Side-chain replacements in a nanobody against a MarR family regulator

The target is a MarR family transcriptional regulator from Alphaproteobacteria.

Target sequence: MEEIAAFGVLGNRLGLQLHYADVRVMAGLSARLAPLGVTPARATAIVYIGLHPGCDQTTLGRALGVNRASTVKAVDEMEALGAIERRPGRDRRTNALHLTAAGEALRARIEQETAVHDQEAFAALTAAERDQLSLLLAKLR

Starting nanobody, numbered sequentially along its chain: QLQLVESGGGLVQAGGSMRLSCAASRNIEYYAVGWHRQAPGKQRELVAKIWIGYIKYADSVKGRFTISRDNTKNTVYLQMNSLKVEDTAVYYCAAKNFAADPIYWGQGTQVTVSS

Predicted starting complex, target first:
Amino acid sequence: MEEIAAFGVLGNRLGLQLHYADVRVMAGLSARLAPLGVTPARATAIVYIGLHPGCDQTTLGRALGVNRASTVKAVDEMEALGAIERRPGRDRRTNALHLTAAGEALRARIEQETAVHDQEAFAALTAAERDQLSLLLAKLR
Amino acid sequence: QLQLVESGGGLVQAGGSMRLSCAASRNIEYYAVGWHRQAPGKQRELVAKIWIGYIKYADSVKGRFTISRDNTKNTVYLQMNSLKVEDTAVYYCAAKNFAADPIYWGQGTQVTVSS
Repeated sequence: MEEIAAFGVLGNRLGLQLHYADVRVMAGLSARLAPLGVTPARATAIVYIGLHPGCDQTTLGRALGVNRASTVKAVDEMEALGAIERRPGRDRRTNALHLTAAGEALRARIEQETAVHDQEAFAALTAAERDQLSLLLAKLR
Repeated sequence: QLQLVESGGGLVQAGGSMRLSCAASRNIEYYAVGWHRQAPGKQRELVAKIWIGYIKYADSVKGRFTISRDNTKNTVYLQMNSLKVEDTAVYYCAAKNFAADPIYWGQGTQVTVSS
């Protein structure tokens, strides 16, 4: 908050306030996930595949909001490290993505740590304020 | 920074056994840790990798080599049994995770298998 005040009139624009809050929250999330060896982006991909076993790369890329090349690279890296495996999809030209047992173990730790982080990062808000914030953010999407 | 120090190499007779250790300067529980080897005049190749509970071996060492780790000691081991002359190489420990892009390498340890 004190740092946003340094921007004068821009500090009153909701876009900058939202950005600054996001920077602070995401920095805390990154720090909490670092001992698990993952970035927030990779953590999100792992959780998504766990929730949607059998999804293909196109579906994953769309859900994550990243282009095809970045999605292919992320999938290749996850497979090379042992977090996911590819199985034949219904169409033999597509691959169904599944977490390995090690990937599921990492997912469980990610979900646990993100829950703790969410409580800490938003601790200044009451439950009612958190609910209202969620509704307001939904209007912007 | 993550530092890796290999130990345990040396001279061994064919058919013998040897255990390599890779000691890390900090916690490596969520790092993918691999043993690589490079014989004279050849390219460095992956021998074995461990990440959490995921383990992979090169075909040439399956059934003879076992990778394991002890997170309380920040150490990864390579147990090498039924050693062959063609296993002679410098063995390197490497570590990588999803958060950091650089691969961290140890200095290497020589393994020499004599007939």

All structures and binding effects described here are computed predictions, not laboratory measurements.

What happens with W51D? The binder's Trp51, in CDR2, lies against Leu81, Gly82, Ala83, Ala102, Gly103 and Leu106 of the target. The modelled interface deteriorates sharply, so the starting design remains the template, the best design so far on which each trial builds. The variant has no reliable placement. A small, charged aspartate probably cannot cover the largely nonpolar patch that the indole ring spans.

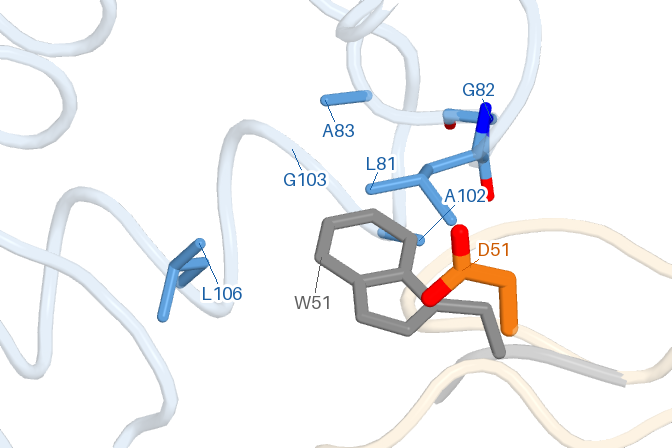
W51D laid onto the template's pose near target Leu81, Gly82, Ala102 and Leu106, with the old side chain gray, the new one orange and target residues blue. Each close-up shows one of several predicted models, with close polar atoms joined by dashes; the text follows the consensus of the predictions, so the two can differ.

How does G53R fare, given that the binder's Gly53 in CDR2 only grazes target Ala102? It is far inferior by the score and is set aside. The prediction settles on no clear binding arrangement, so the cause is uncertain, but a long, charged side chain may be hard to accommodate beside this target helix.

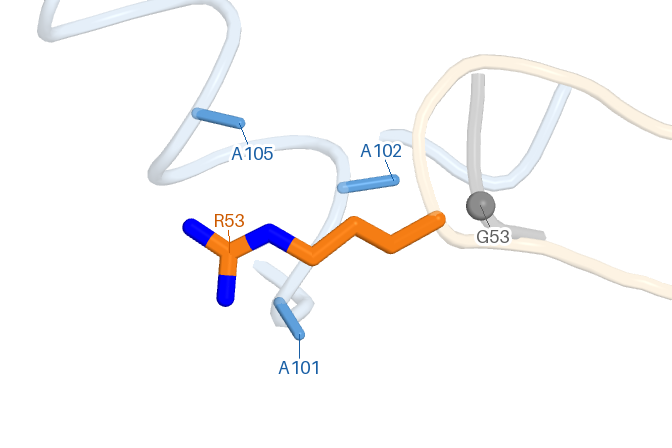
G53R with target Ala101, Ala102 and Ala105.

The next CDR2 residue, Tyr54, rests on Gly82 in a target loop. What does Y54D do? The modelled interface deteriorates, and the template keeps its tyrosine. The aspartate's contacts cannot be assigned with confidence. Glycine leaves the target's backbone exposed, and a flat ring plausibly covers that surface better than a short carboxylate does.

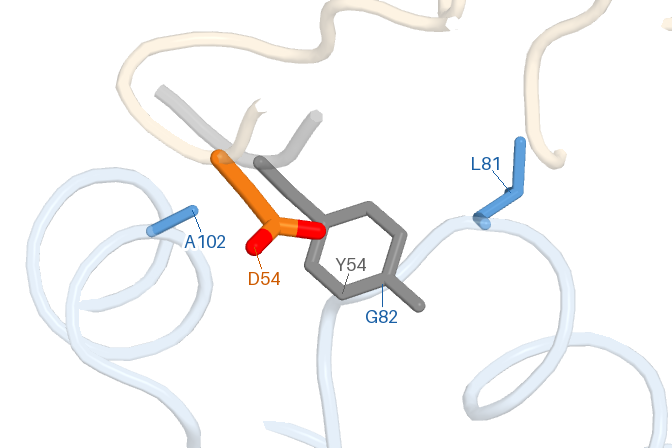
Y54D with target Leu81, Gly82 and Ala102.

And what of Y54Q, which puts a neutral amide in place of the same ring over target Gly82? This replacement is inferior to the template by the score, and its position on the target is uncertain. Since glutamine is uncharged, loss of the ring is a likelier common cause than aspartate's charge alone.

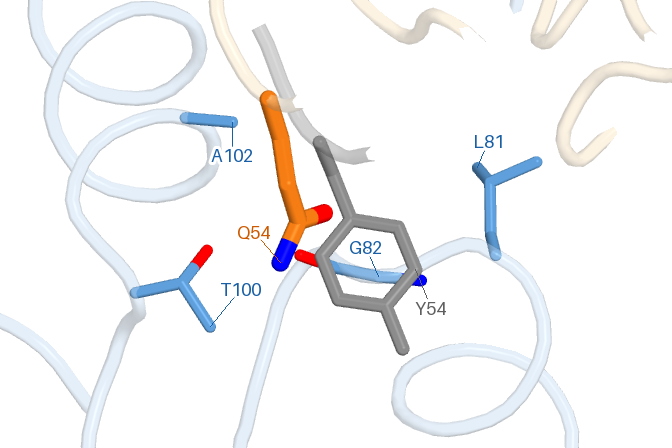
Y54Q with target Leu81, Gly82, Thr100 and Ala102.

What follows from G53T, at the binder glycine that just brushes target Ala102? The modelled interface improves, and this variant becomes the template. Thr53 makes only glancing contact with target Ala101 and Ala102, too little to explain the gain. One possibility is that a compact side chain steadies CDR2, which glycine leaves flexible, without demanding much room.

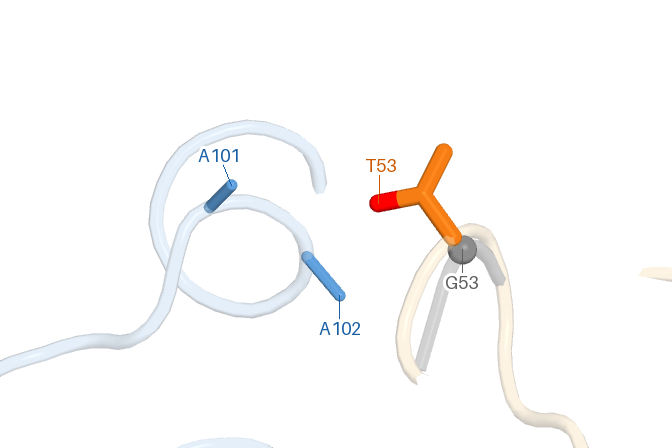
G53T with target Ala101 and Ala102.

In CDR1, the binder's Tyr30 sits against target Leu36 and Leu106 and forms a hydrogen bond with Arg109. How does Y30H compare? By the score it is far inferior, and Tyr30 stays. No dependable pose emerges. Histidine is aromatic but shorter and more polar, so it may be unable to cover the leucines while also reaching the arginine.

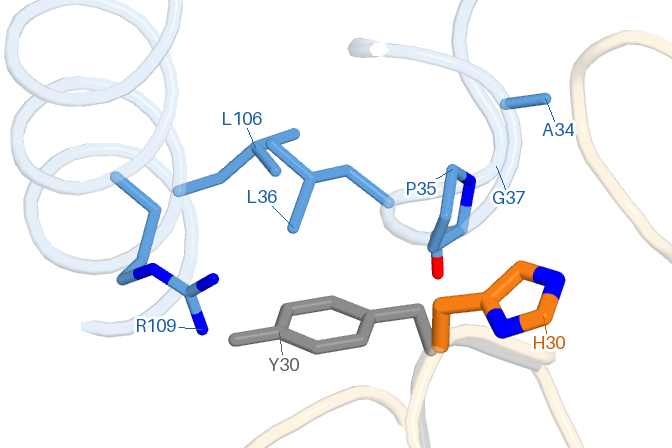
Y30H laid onto the template's pose near target Leu36, Leu106 and Arg109.

What if the replacement is Y30K, offering a flexible chain where the tyrosine meets target Leu36, Leu106 and Arg109? The modelled interface deteriorates severely, leaving the template as it is. This variant cannot be placed reliably either. Lysine lacks the ring and would bring a positive charge near the target's arginine, both plausible drawbacks.

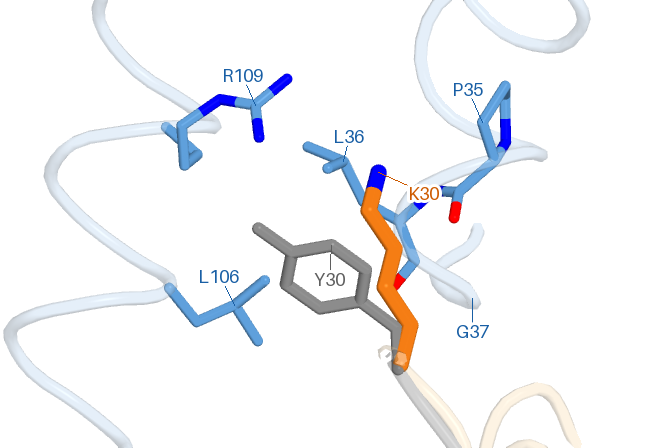
Y30K laid onto the template's pose near target Pro35, Leu36, Leu106 and Arg109.

Ala99, in the binder's CDR3, shares a backbone-to-backbone hydrogen bond with target Gly37. What is the effect of adding a hydroxyl through A99S? The score is essentially unchanged, and the template retains alanine. Ser99 only skims Gly37, yet the looser contact carries no evident cost, which suggests that either small residue is acceptable here.

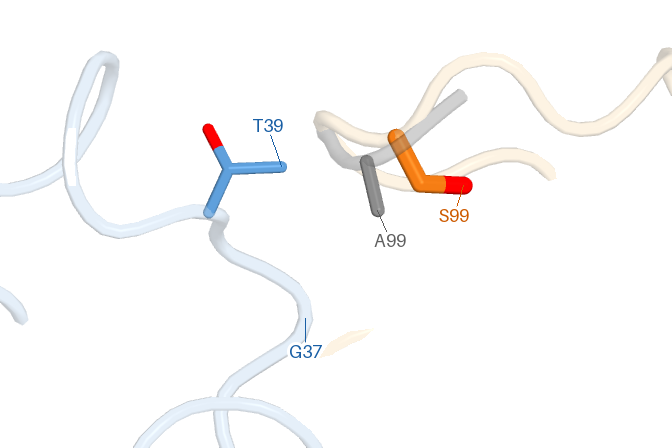
A99S with target Gly37 and Thr39.

How does the design respond to Y54I, which exchanges the binder's ring on target Gly82 for a branched hydrocarbon? The result is far inferior by the score and is not kept. With no trustworthy pose, any reason is tentative, but hydrophobicity alone appears insufficient. Isoleucine branches close to the backbone and offers no flat face to lay against the target loop.

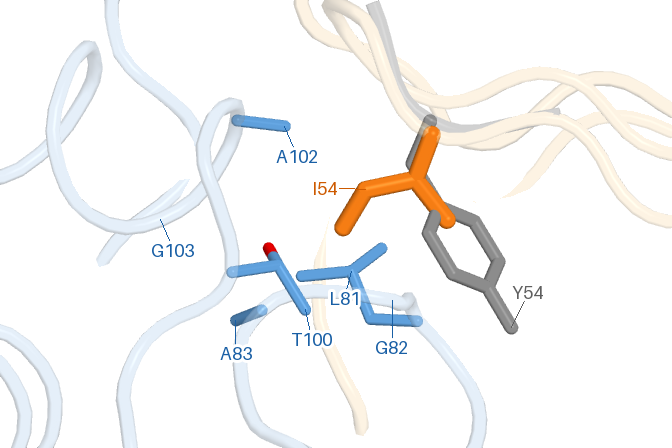
Y54I laid onto the template's pose near target Leu81, Gly82, Ala83 and Ala102.

The binder's Phe98, in CDR3, nestles among target Val38, Arg42, Ile46, Glu77, Met78 and Leu81, while its backbone hydrogen-bonds to that of Gly37. What does the larger ring of F98W bring? It is superior by the score and enters the template. Trp98 keeps those packing partners except Glu77, and a backbone hydrogen bond to target Arg42 replaces the one to Gly37. Elsewhere, binder Lys49 now leans on target Leu81, and binder Ala99 on target Gly37. The gain may come from this resettling as much as from the ring itself.

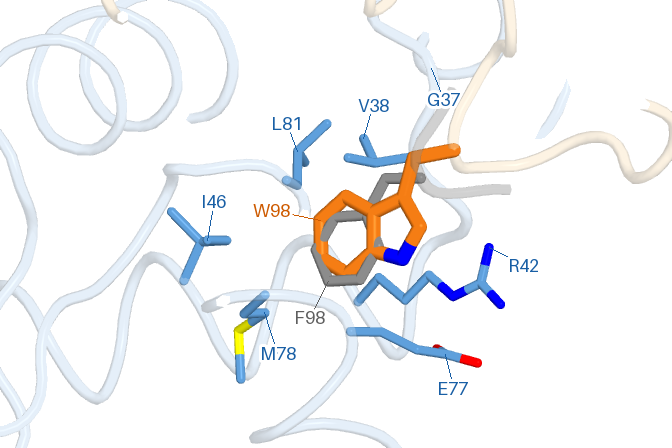
F98W with target Val38, Arg42, Ile46, Met78 and Leu81.

What, then, does W98L do, placing a smaller aliphatic side chain where the tryptophan touches target Val38, Arg42, Ile46, Met78 and Leu81? The modelled interface improves, and leucine is carried forward. Leu98 contacts target Val38, Arg42, Glu77, Met78 and Leu81, and its backbone hydrogen-bonds to the backbones of Gly37 and Thr39. Binder Ala32 gains contact with target Leu81, while binder Lys49 loses its packing and hydrogen bond there, and binder Ala99 no longer presses on Gly37. Leucine seems to fill the pocket adequately while letting CDR3 pair with the target loop.

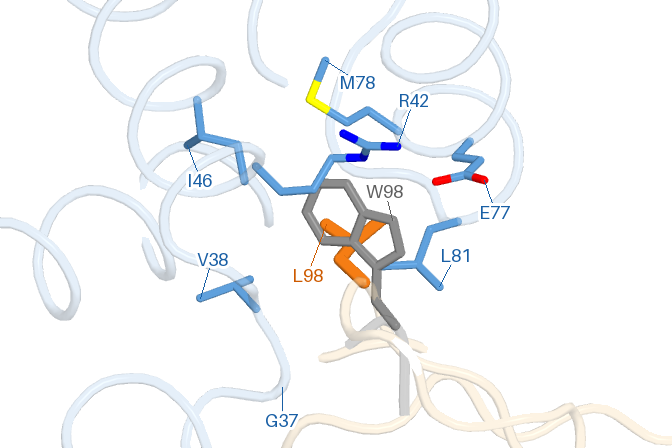
W98L with target Gly37, Val38, Arg42, Glu77, Met78 and Leu81.

With Leu98 in place, how does T53R fare, at the binder threonine that lightly touches target Ala101 and Ala102? It is inferior by the score, so Thr53 remains. Arg53 does lie against Ala102, but closer contact brings no net benefit. As with the earlier arginine here, its length or charge probably suits this nonpolar helix surface poorly.

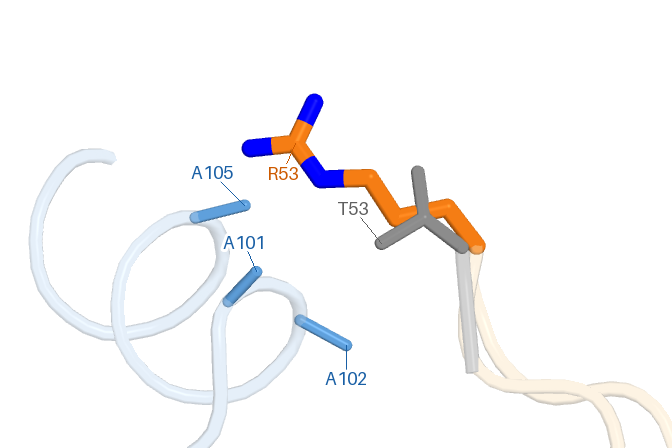
T53R with target Ala101, Ala102 and Ala105.

What comes of shortening the pocket residue by one carbon, through L98V? The binder's Leu98 touches target Val38, Arg42, Glu77, Met78 and Leu81 and pairs with the backbone at Gly37 and Thr39. The modelled interface deteriorates greatly, and the template keeps leucine. Val98 reaches only Gly37 and Leu81, without those hydrogen bonds. Binder Ala32 and Asn97 lose their respective contacts with target Leu81 and Gly37, although binder Lys49 gains a hydrogen bond to the Leu81 backbone. Valine is probably too short for the pocket, and its early branch may disturb the backbone pairing.

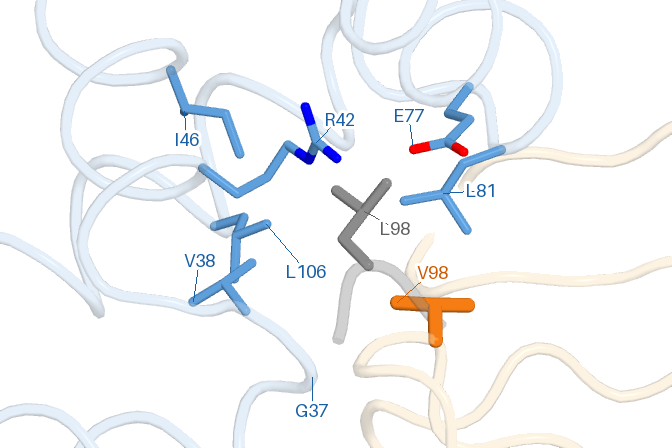
L98V with target Gly37, Val38, Arg42 and Leu81.

Lys49, in the binder's CDR2, donates a hydrogen bond to the backbone of target Ala80. Where does K49I leave the design? It stands about level by the score, and lysine is retained. Ile49 scarcely reaches Ala80, while binder Tyr54 picks up contact with target Leu81. Either the hydrogen bond contributes little, or the new packing may offset its loss.

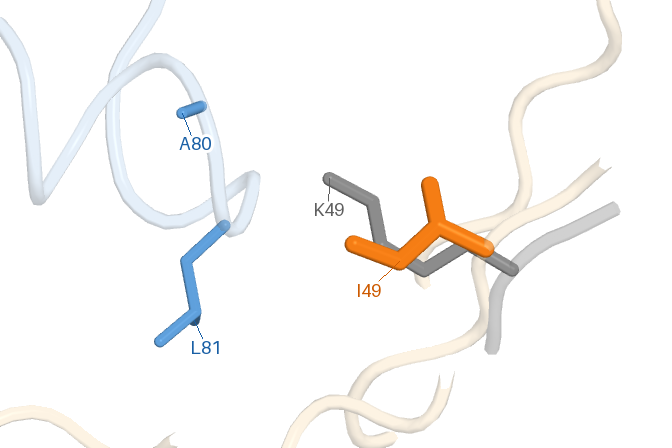
K49I with target Ala80 and Leu81.

What about Y54R, which substitutes a long, positive side chain for the binder's tyrosine on target Gly82? The modelled interface deteriorates, and the replacement is dropped. Arg54 still meets Gly82 and also reaches target Thr100, so the contacts alone do not account for the result. Together with the other replacements at this position, it points to a preference for the aromatic ring.

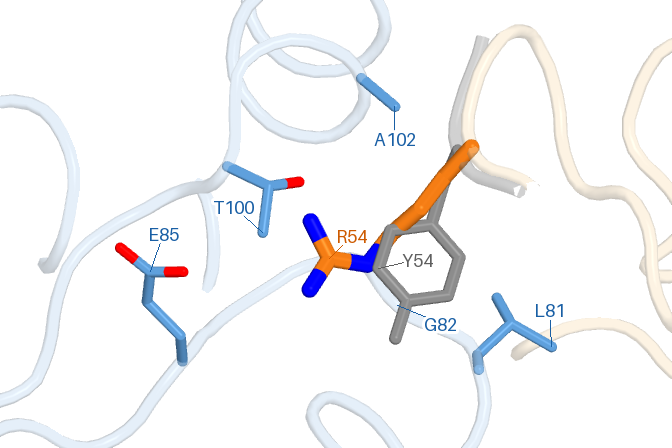
Y54R with target Leu81, Gly82, Glu85 and Thr100.

The binder's Ala99 now sits against target Val38 and hydrogen-bonds through its backbone to Gly37. What does A99W change? This variant is far inferior by the score, and alanine stays. Trp99 preserves the hydrogen bond and spreads over target Ser30, Ala34, Val38 and Thr39, so lost contact is not the explanation. Because serine is tolerated here, bulk is the likelier problem, perhaps straining the fit of CDR3 against the target loop.

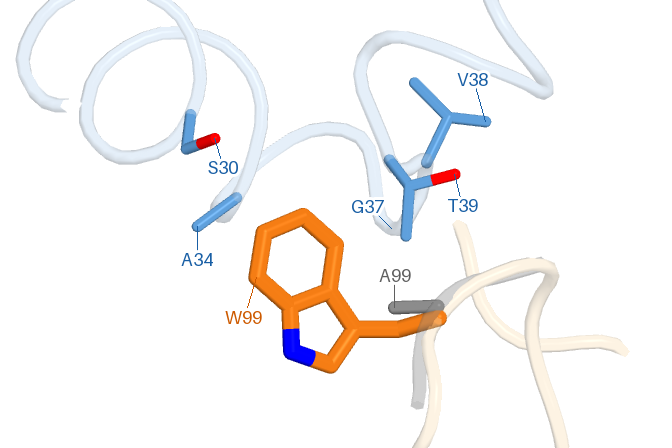
A99W with target Ser30, Ala34, Gly37, Val38 and Thr39.

The best design of the series carries G53T+F98L relative to the start. It is far superior to the starting nanobody by the score, and its interface is predicted with moderate confidence.

Final sequence: QLQLVESGGGLVQAGGSMRLSCAASRNIEYYAVGWHRQAPGKQRELVAKIWITYIKYADSVKGRFTISRDNTKNTVYLQMNSLKVEDTAVYYCAAKNLAADPIYWGQGTQVTVSS

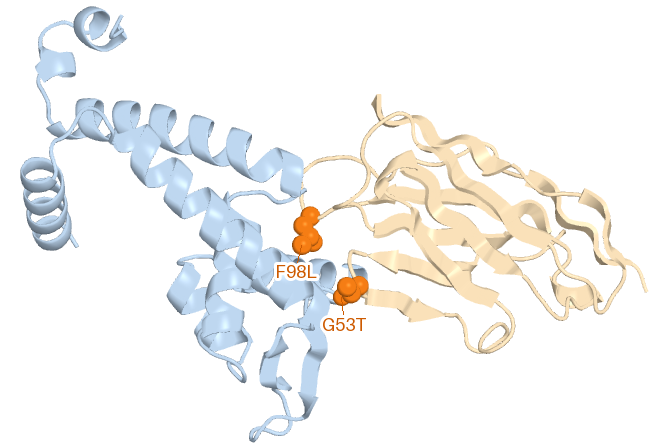
The final complex, with the target pale blue, the binder pale orange and the side chains that differ from the start as orange spheres.

The predictions favor a binder that covers the target's nonpolar surfaces with well-fitted side chains and pairs its CDR3 backbone with the target loop at Gly37 and Thr39. At binder position 98, facing the pocket around target Val38, Met78 and Leu81, leucine ranks above tryptophan and tryptophan above phenylalanine, while valine falls far below leucine. Shape therefore seems to count for more than size. Neighboring position 99 is best kept small, as alanine or serine.

The predictions also favor keeping three aromatic binder residues: Tyr30 against target Leu36, Leu106 and Arg109, Trp51 across the patch around target Leu81 and Ala102, and Tyr54 over target Gly82. Binder position 53 does best with a compact threonine, and position 49 accepts either lysine or isoleucine. For predicted binding, the things to avoid are trading those aromatic residues for the charged, polar or aliphatic ones tried, placing arginine at 53, shortening 98 to valine and putting a large ring at 99.